# Shaping a minibinder against a MarR family regulator

The surface this binder covers is mostly helical, with hydrophobic patches, exposed loop backbone and several arginines. It belongs to a MarR family winged helix-turn-helix transcriptional regulator from Streptomyces. The binder has 72 residues, arranged as two helices joined by a long loop.

Target sequence: MDHEELGDPLHELTELTELTELTEEASTAMETLVSLWARASQTVSPRLSALQLQALLITRRNPGINLTGLAAEVGAALPAVSRLCDRLEAAGLLCREPVPASRREIGLALTQQGTDVVDALLAQRTQLLGDVLSRMPTASRRGFLAGLQEFSRAANRPERRPGLAPRR

Starting binder: SSEFLKFLELFLDAAVALQEAEAAEARREGGEDDEDEDDWLNMDEEEIEAVRQFAPRGMSQFSQFMSSLLSQ

Folding the sequences together gives this model.
Amino acid sequence: MDHEELGDPLHELTELTELTELTEEASTAMETLVSLWARASQTVSPRLSALQLQALLITRRNPGINLTGLAAEVGAALPAVSRLCDRLEAAGLLCREPVPASRREIGLALTQQGTDVVDALLAQRTQLLGDVLSRMPTASRRGFLAGLQEFSRAANRPERRPGLAPRR
Amino acid sequence: SSEFLKFLELFLDAAVALQEAEAAEARREGGEDDEDEDDWLNMDEEEIEAVRQFAPRGMSQFSQFMSSLLSQ
């Protein structure tokens, strides 16, 4: 029986050091992923900023949302969001329409061109990520996906004090 | 169990938005760049500020998750 005692301070320090190093390596890999994500949006015309894309996605999820509602969802000042929408409308991706339930209210909606551009951009992101994954060894691909699932599970767990409970 | 993936995508969009805003600010400080190659390259000061309001929320949430992992 070569089981060591739980709570050994030297063992815990070693684990903290390894976790810190792993976190630094993960941050470097994340920068690579951010670059891939940015590159995917540059292959679609017209090119959209990440904030413009968010505005279109929010509007698609909330047909008829007004400008005040969109600014709240984006979390930015109304004048800036208004200017953003003017640029999207000028590009033919967004339009203002009377809300069906109230003719006095003006809502936002994606045009067909806006919908097509968003769909193309999202497809490009998926294809680019898929191309990278296809170049990975199969075991590494499965490990990456499994690791993401375990990370998601850990991140959704309520915060707890370090250490194991005696009984569960 | 796809909440992490949704958060990761939000973080990536926030990170890209910040890079775009930094590039746009550098163009404005370096001189007039009036060519309309891309809309995000022509951001004005209010649009750059909107990005700075949008992006930190996604990044802060992700940083808090990473920090919580170190405190296990």

All structures and outcomes here come from computation, and none has been measured. Each mutant of the binder is compared with the reference, the best design up to that point.

## The first helix and the connecting loop

The first mutant combines F4W, L8M and D38T. Binder Phe4 and Leu8 have no steady partners, while Asp38, in the loop, forms a salt bridge with target Arg47. According to the prediction, the binder becomes no better or worse at holding the target, so the reference stays. Trp4 rests on target Leu145 and Leu148, and Met8 on Leu148, but Thr38 only grazes target Arg87. The added packing may offset the lost bridge, or neither may matter much.

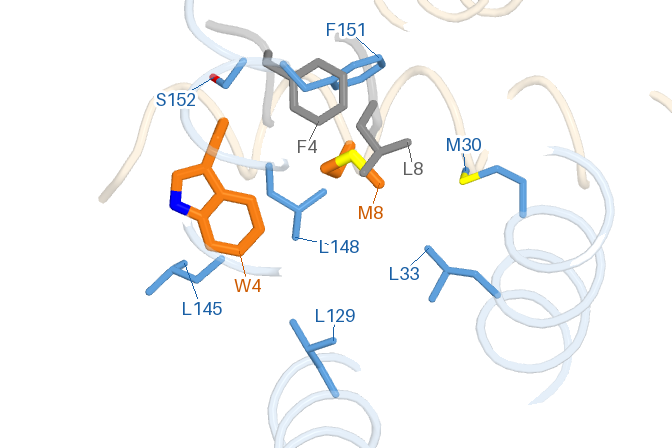
L8M and F4W near target Leu145 and Leu148, with old side chains gray, new ones orange and target residues blue. In every panel, a dashed line is a polar contact in that particular model; the description keeps to bonds found in a majority of the models.

M43E replaces a loop methionine that brushes target Ser49 and Arg87. The predicted effect is much weaker binding. The mutant cannot be placed reliably on the target, and such light contacts do not explain why. Perhaps the already acidic loop tolerates another negative charge poorly.

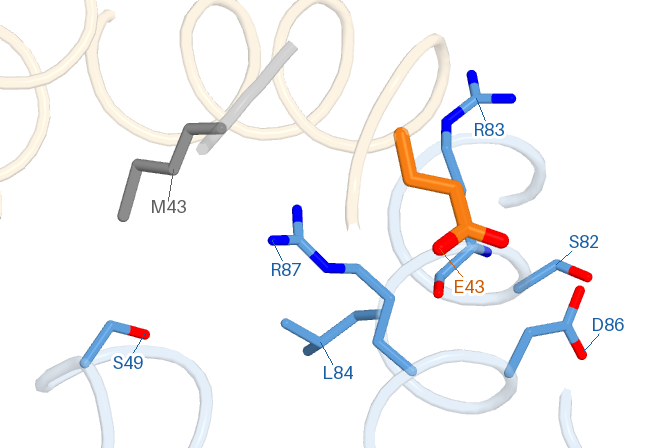
M43E, overlaid on the reference pose, near target Ser49 and Arg87.

Next come L5H, D13E and F65M. Binder Leu5 and Phe65 lack steady contacts, whereas Asp13 hydrogen-bonds to target Trp37 and Gln54 and pairs with target Arg125. The modeled complex suggests that these mutations greatly loosen binding. No clear pose emerges. Glutamate keeps the charge but adds a methylene, which may misalign the polar network, though the other mutations could contribute.

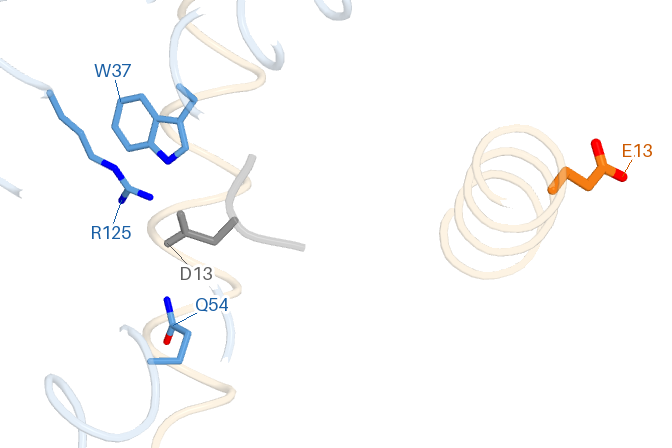
D13E, overlaid on the reference pose, beside target Trp37, Gln54 and Arg125.

Pairing D13E with F65L alters the same network and the same phenylalanine, leaving binder Leu5 alone. After these mutations, predicted affinity is lower. The placement is again uncertain, and suspicion falls on the shared D13E, although both mutants also lose Phe65.

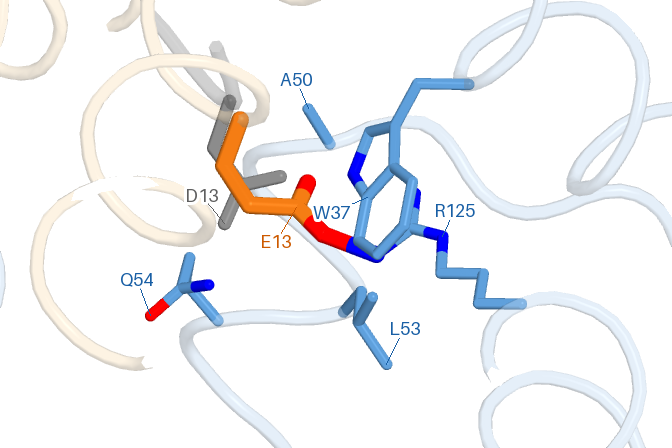
D13E among target Trp37, Ala50, Gln54 and Arg125.

## The second helix and neighboring contacts

R57H and S67D change an arginine lying against target Gly75 and a serine with no steady partner. On this prediction, the pair would make binding stronger, and the mutant becomes the reference. His57 hydrogen-bonds to the backbone of target Glu73 and fits against Val74 and Gly75, while Asp67 forms a salt bridge with target Arg153. Binder Asp38 loses its packing against target Arg47. Either new polar contact could account for the gain.

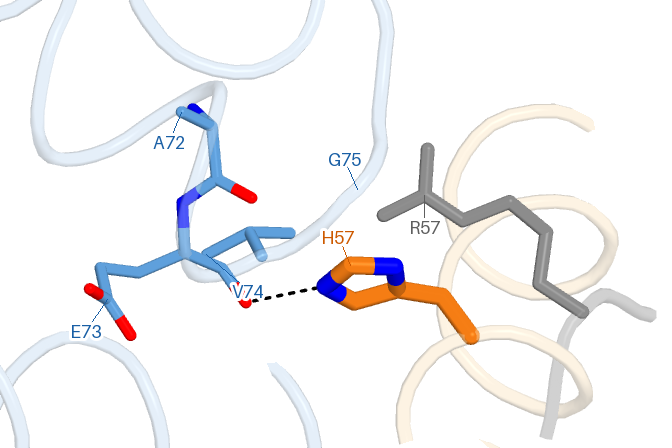
R57H beside target Glu73, Val74 and Gly75.

L41F and Q61K replace a loop leucine without steady contacts and a glutamine that skims target Glu73. According to the prediction, the binder holds the target about as well as before, so neither is kept. Phe41 leans on target Arg47, and Lys61 pairs with target Glu73. New contacts need not help: a salt bridge may barely repay the cost of shedding water.

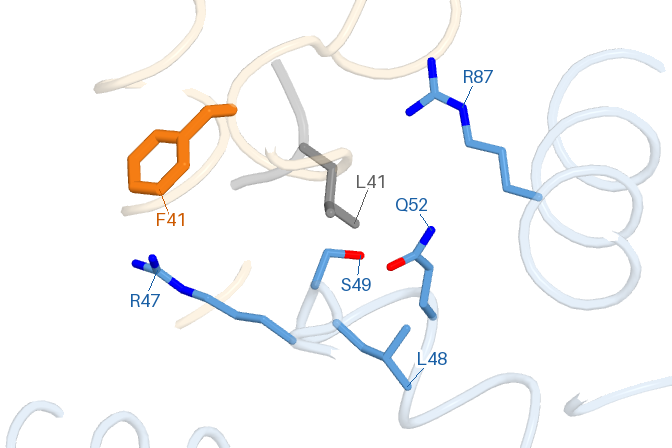
L41F near target Arg47, Leu48 and Ser49.

E46K, H57M and M66L come together. Binder Glu46 pairs with target Arg83, His57 bonds to the backbone of target Glu73, and Met66 contacts target Gln149. The expected effect is that binding gets far weaker. No dependable pose is found. Lysine would face a like charge, and methionine cannot supply histidine's hydrogen bond, but the effects cannot be separated.

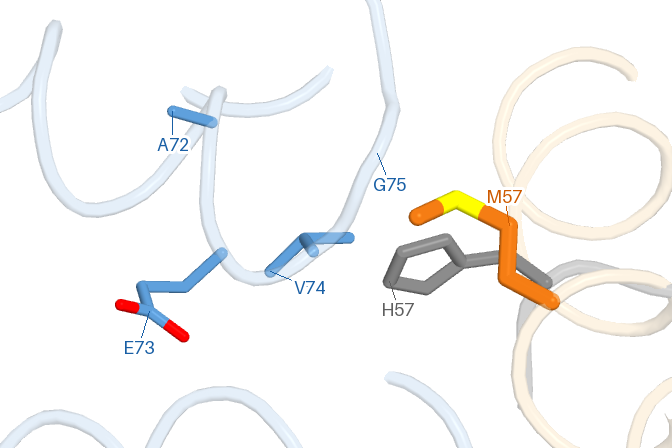
H57M beside target Glu73, Val74 and Gly75.

Another mutant carries L12K, D38Y and M59A. Binder Leu12 nestles against target Leu33 and Trp37, Asp38 pairs with target Arg47, and the Met59 backbone bonds to target Ser152 and Asn156. The modeling suggests much looser binding, with no settled arrangement. Putting a charged lysine into a hydrophobic patch is a plausible cause, though it is not tested alone.

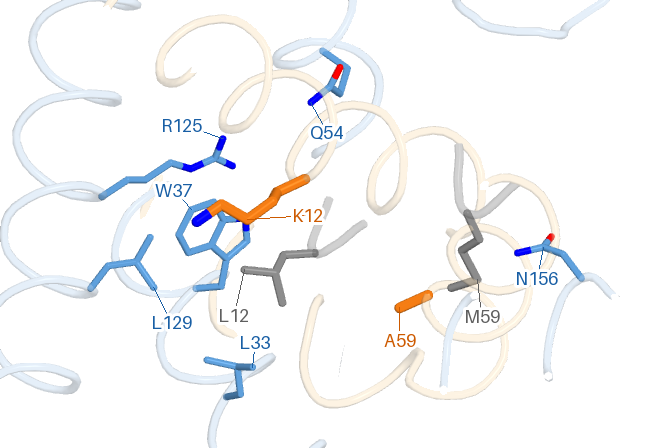
L12K and M59A, overlaid on the reference pose, with target Leu33, Trp37 and Asn156.

L41F returns at its loosely engaged loop site, now with F54M. Binder Phe54 sits against target Leu51, Gln54 and Val74. After these mutations, computed affinity is far lower, and the pose is uncertain. Because L41F appears tolerated alongside Q61K, F54M is the likelier cause: a flexible methionine may fill this patch less well than a broad ring.

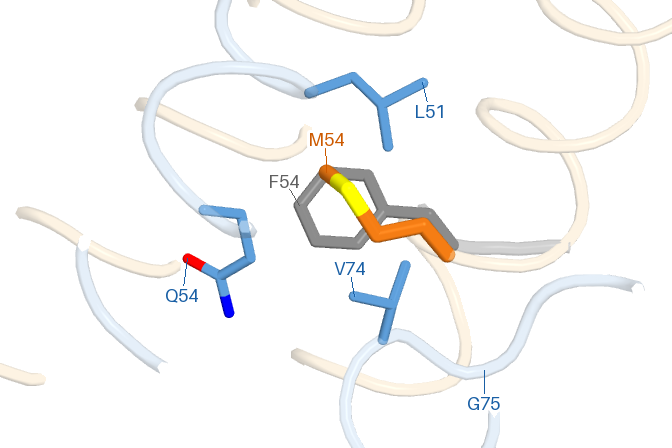
F54M among target Leu51, Gln54 and Val74.

Q61N and S63G shorten two lightly engaged residues, Gln61 near target Glu73 and Ser63 near target Ser152, Arg153 and Asn156. On this prediction, they would make binding weaker. Asn61 has no steady partner, and Gly63 only brushes target Asn156. Both replacements are poor helix formers, which may matter more than the faint contacts lost.

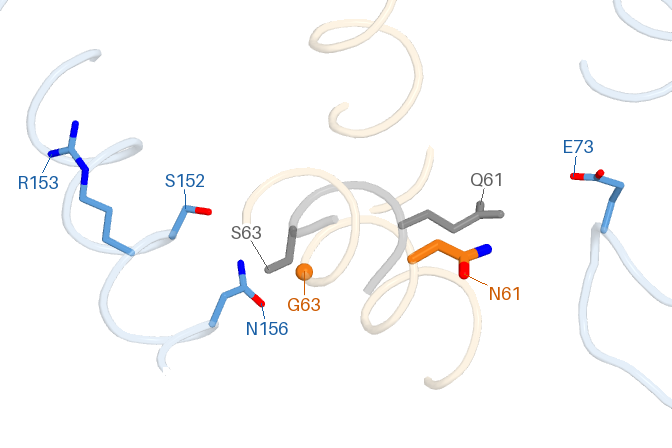
S63G and Q61N with target Glu73, Ser152, Arg153 and Asn156.

## Polar contacts along the first helix

D13Q and S60R alter the aspartate held by target Trp37, Gln54 and Arg125, and a serine grazing target Asn156. According to the prediction, the binder becomes worse at holding the target. Gln13 hydrogen-bonds to target Trp37, Arg125 and the Ala50 backbone, while Arg60 finds no steady partner. Binder Leu8 and Leu70 gain packing against target Leu148 and Arg153, respectively, apparently too little to replace the salt bridge.

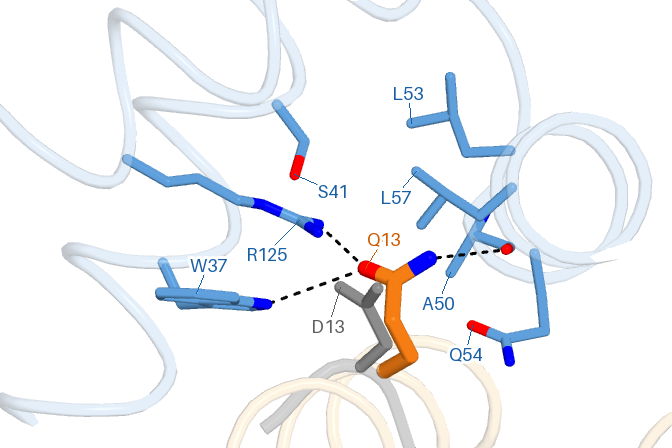
D13Q among target Trp37, Ala50, Gln54 and Arg125.

D13E with L41V changes that same aspartate and the loop leucine that lacks steady contacts. The predicted effect is far weaker binding, and no reliable pose results. Every mutant containing D13E has fared poorly, whatever accompanies it, suggesting that side-chain length matters here.

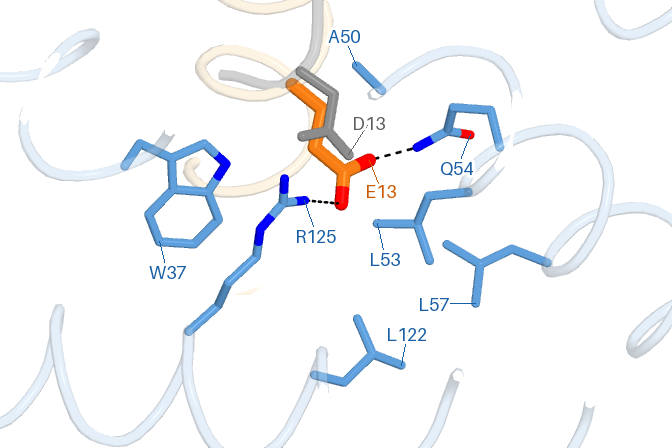
D13E beside target Trp37, Gln54 and Arg125.

L8V, E20D and S60Q follow. Binder Leu8 brushes target Leu129 and Leu148, Glu20 lies against target Ser49 and bonds to the Ala50 backbone, and Ser60 skims target Asn156. The modeled complex suggests that binding loosens sharply. Yet Asp20 keeps the same partners, Val8 still grazes target Leu148, and Gln60 loses only a faint contact. The contacts do not explain so large a drop.

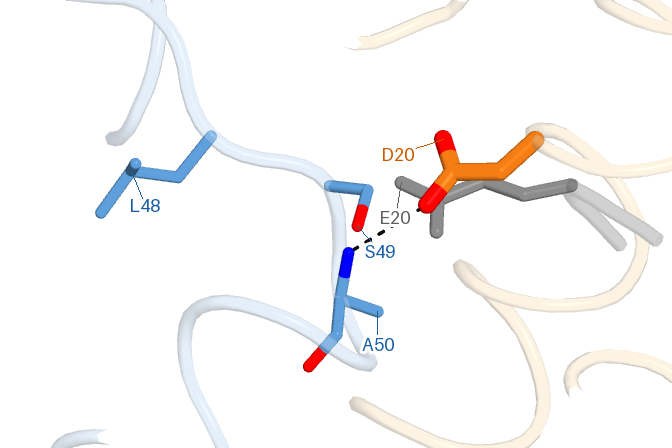
E20D beside target Leu48, Ser49 and Ala50.

## Around the target's arginines

L5T and K6R replace a leucine that just reaches target Leu129 and a lysine lying against target Arg61. After these mutations, expected affinity is about the same, and the reference stays. Thr5 has no steady contact, while Arg6 remains against target Arg61, presumably leaving the repulsion between like charges unchanged.

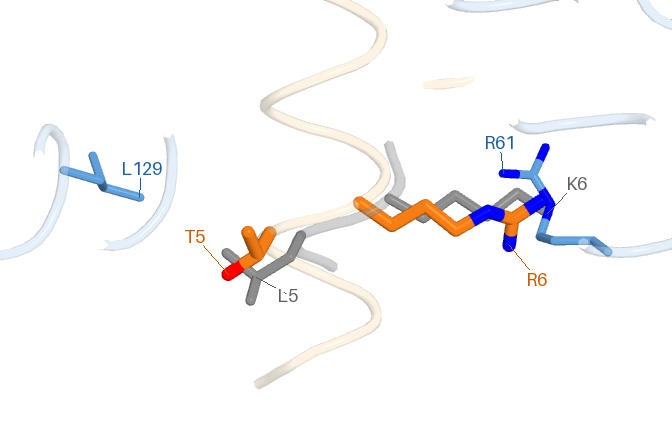
K6R and L5T with target Arg61 and Leu129.

D34P, D38P and E47D span the loop and second helix. Binder Asp34 has no steady partner, Asp38 pairs with target Arg47, and Glu47 with target Arg87. On this prediction, the set would make binding stronger, and all three mutations enter the reference. Asp47 bridges target Arg83 and Arg87, Pro38 only grazes target Arg47, and Pro34 remains unengaged. Binder Leu5 also settles against target Leu129. The added bridge, a stiffer loop, or both may be responsible.

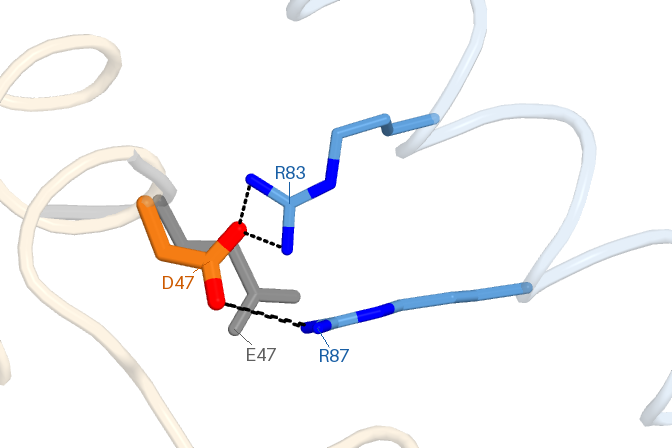
E47D with target Arg83 and Arg87.

D13Q now appears alone, replacing the aspartate that bonds to target Trp37 and Gln54 and pairs with Arg125. According to the prediction, it makes the binder far worse at holding the target. Gln13 hydrogen-bonds to target Gln54, Arg125 and the Ala50 backbone, but the salt bridge and the Trp37 bond are gone. A longer, neutral amide seems a poor substitute for the short carboxylate.

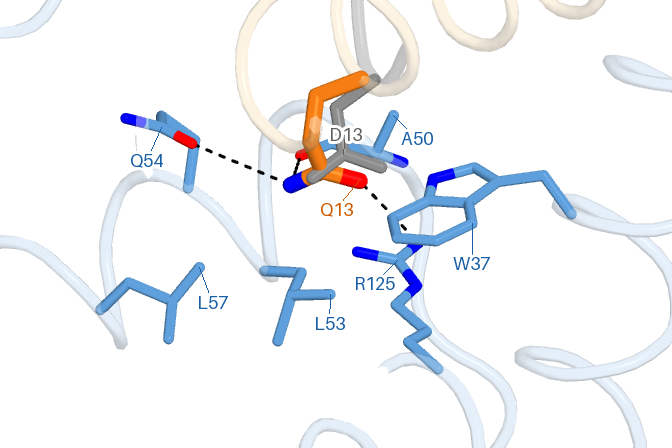
D13Q with target Trp37, Ala50, Gln54 and Arg125.

E9W and E20S replace a glutamate resting on target Trp37 and another contacting target Ser49 and Ala50. The expected effect is that binding gets much weaker. The mutant has no trustworthy pose. Tryptophan may crowd its site, or serine may be too short to reach the target backbone.

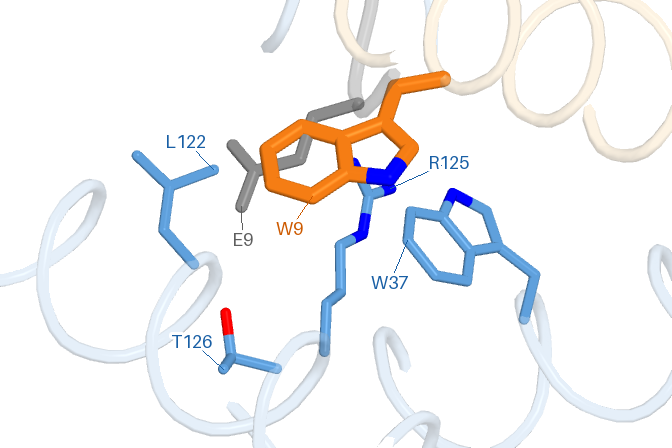
E9W near target Trp37, Leu122 and Arg125.

E9Q changes only the glutamate resting on target Trp37. The modeled complex suggests that it tightens binding, and this mutant becomes the reference. Gln9 keeps that packing and adds a hydrogen bond to target Arg125, although binder Leu5 loses its packing against target Leu129. A neutral amide of similar size may sit more comfortably than a second acid near binder Asp13.

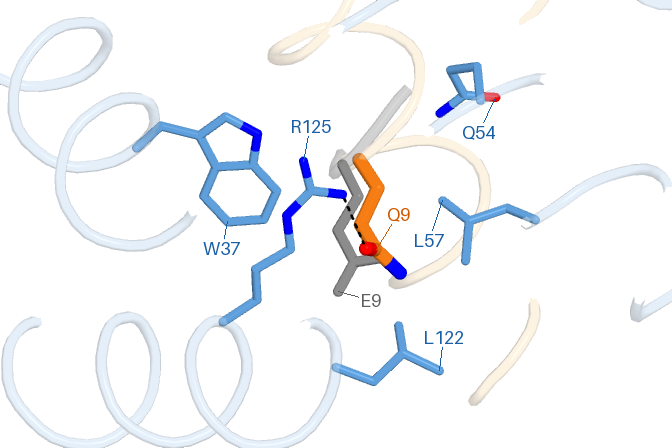
E9Q beside target Trp37 and Arg125.

## The whole interface

The best design carries E9Q, D34P, D38P, E47D, R57H and S67D. It is predicted to bind far better than the starting binder, with a confidently modeled interface.

Final binder: SSEFLKFLQLFLDAAVALQEAEAAEARREGGEDPEDEPDWLNMDEEDIEAVRQFAPHGMSQFSQFMDSLLSQ

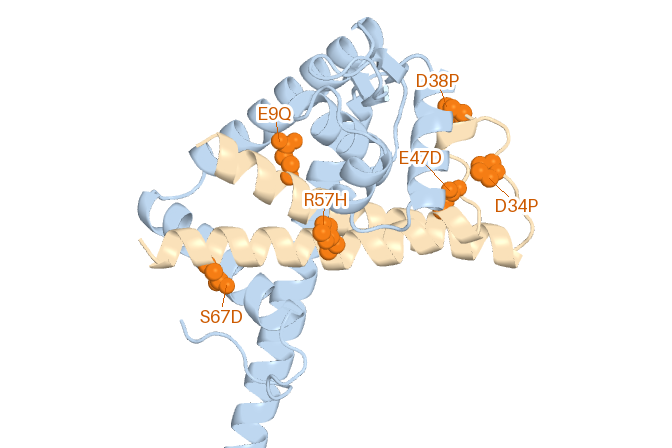
The final complex, with the target pale blue, the binder pale orange and side chains that differ from the start as orange spheres.

On the binder's first helix, the predictions favor a short acid, Asp13, facing target Trp37, Gln54 and Arg125, with neutral Gln9 nearby. Evidence from combined mutations also supports keeping hydrophobic Leu12 against target Leu33 and Trp37, and Glu20 at the backbone of target Ala50.

On the second helix, they favor aromatic Phe54 against target Leu51 and Val74, a hydrogen-bonding His57 at the backbone of target Glu73, and acids at binder positions 46, 47 and 67 facing target Arg83, Arg87 and Arg153. These preferences also rest on grouped mutations. The binder's loop accepts prolines at 34 and 38, and its salt bridge to target Arg47 appears dispensable.

The predictions argue against lengthening or neutralizing binder Asp13 and against glutamate in place of Met43. More tentatively, they disfavor lysine at binder position 12 or 46, a bulky ring at 9, and poor helix formers at 61 and 63.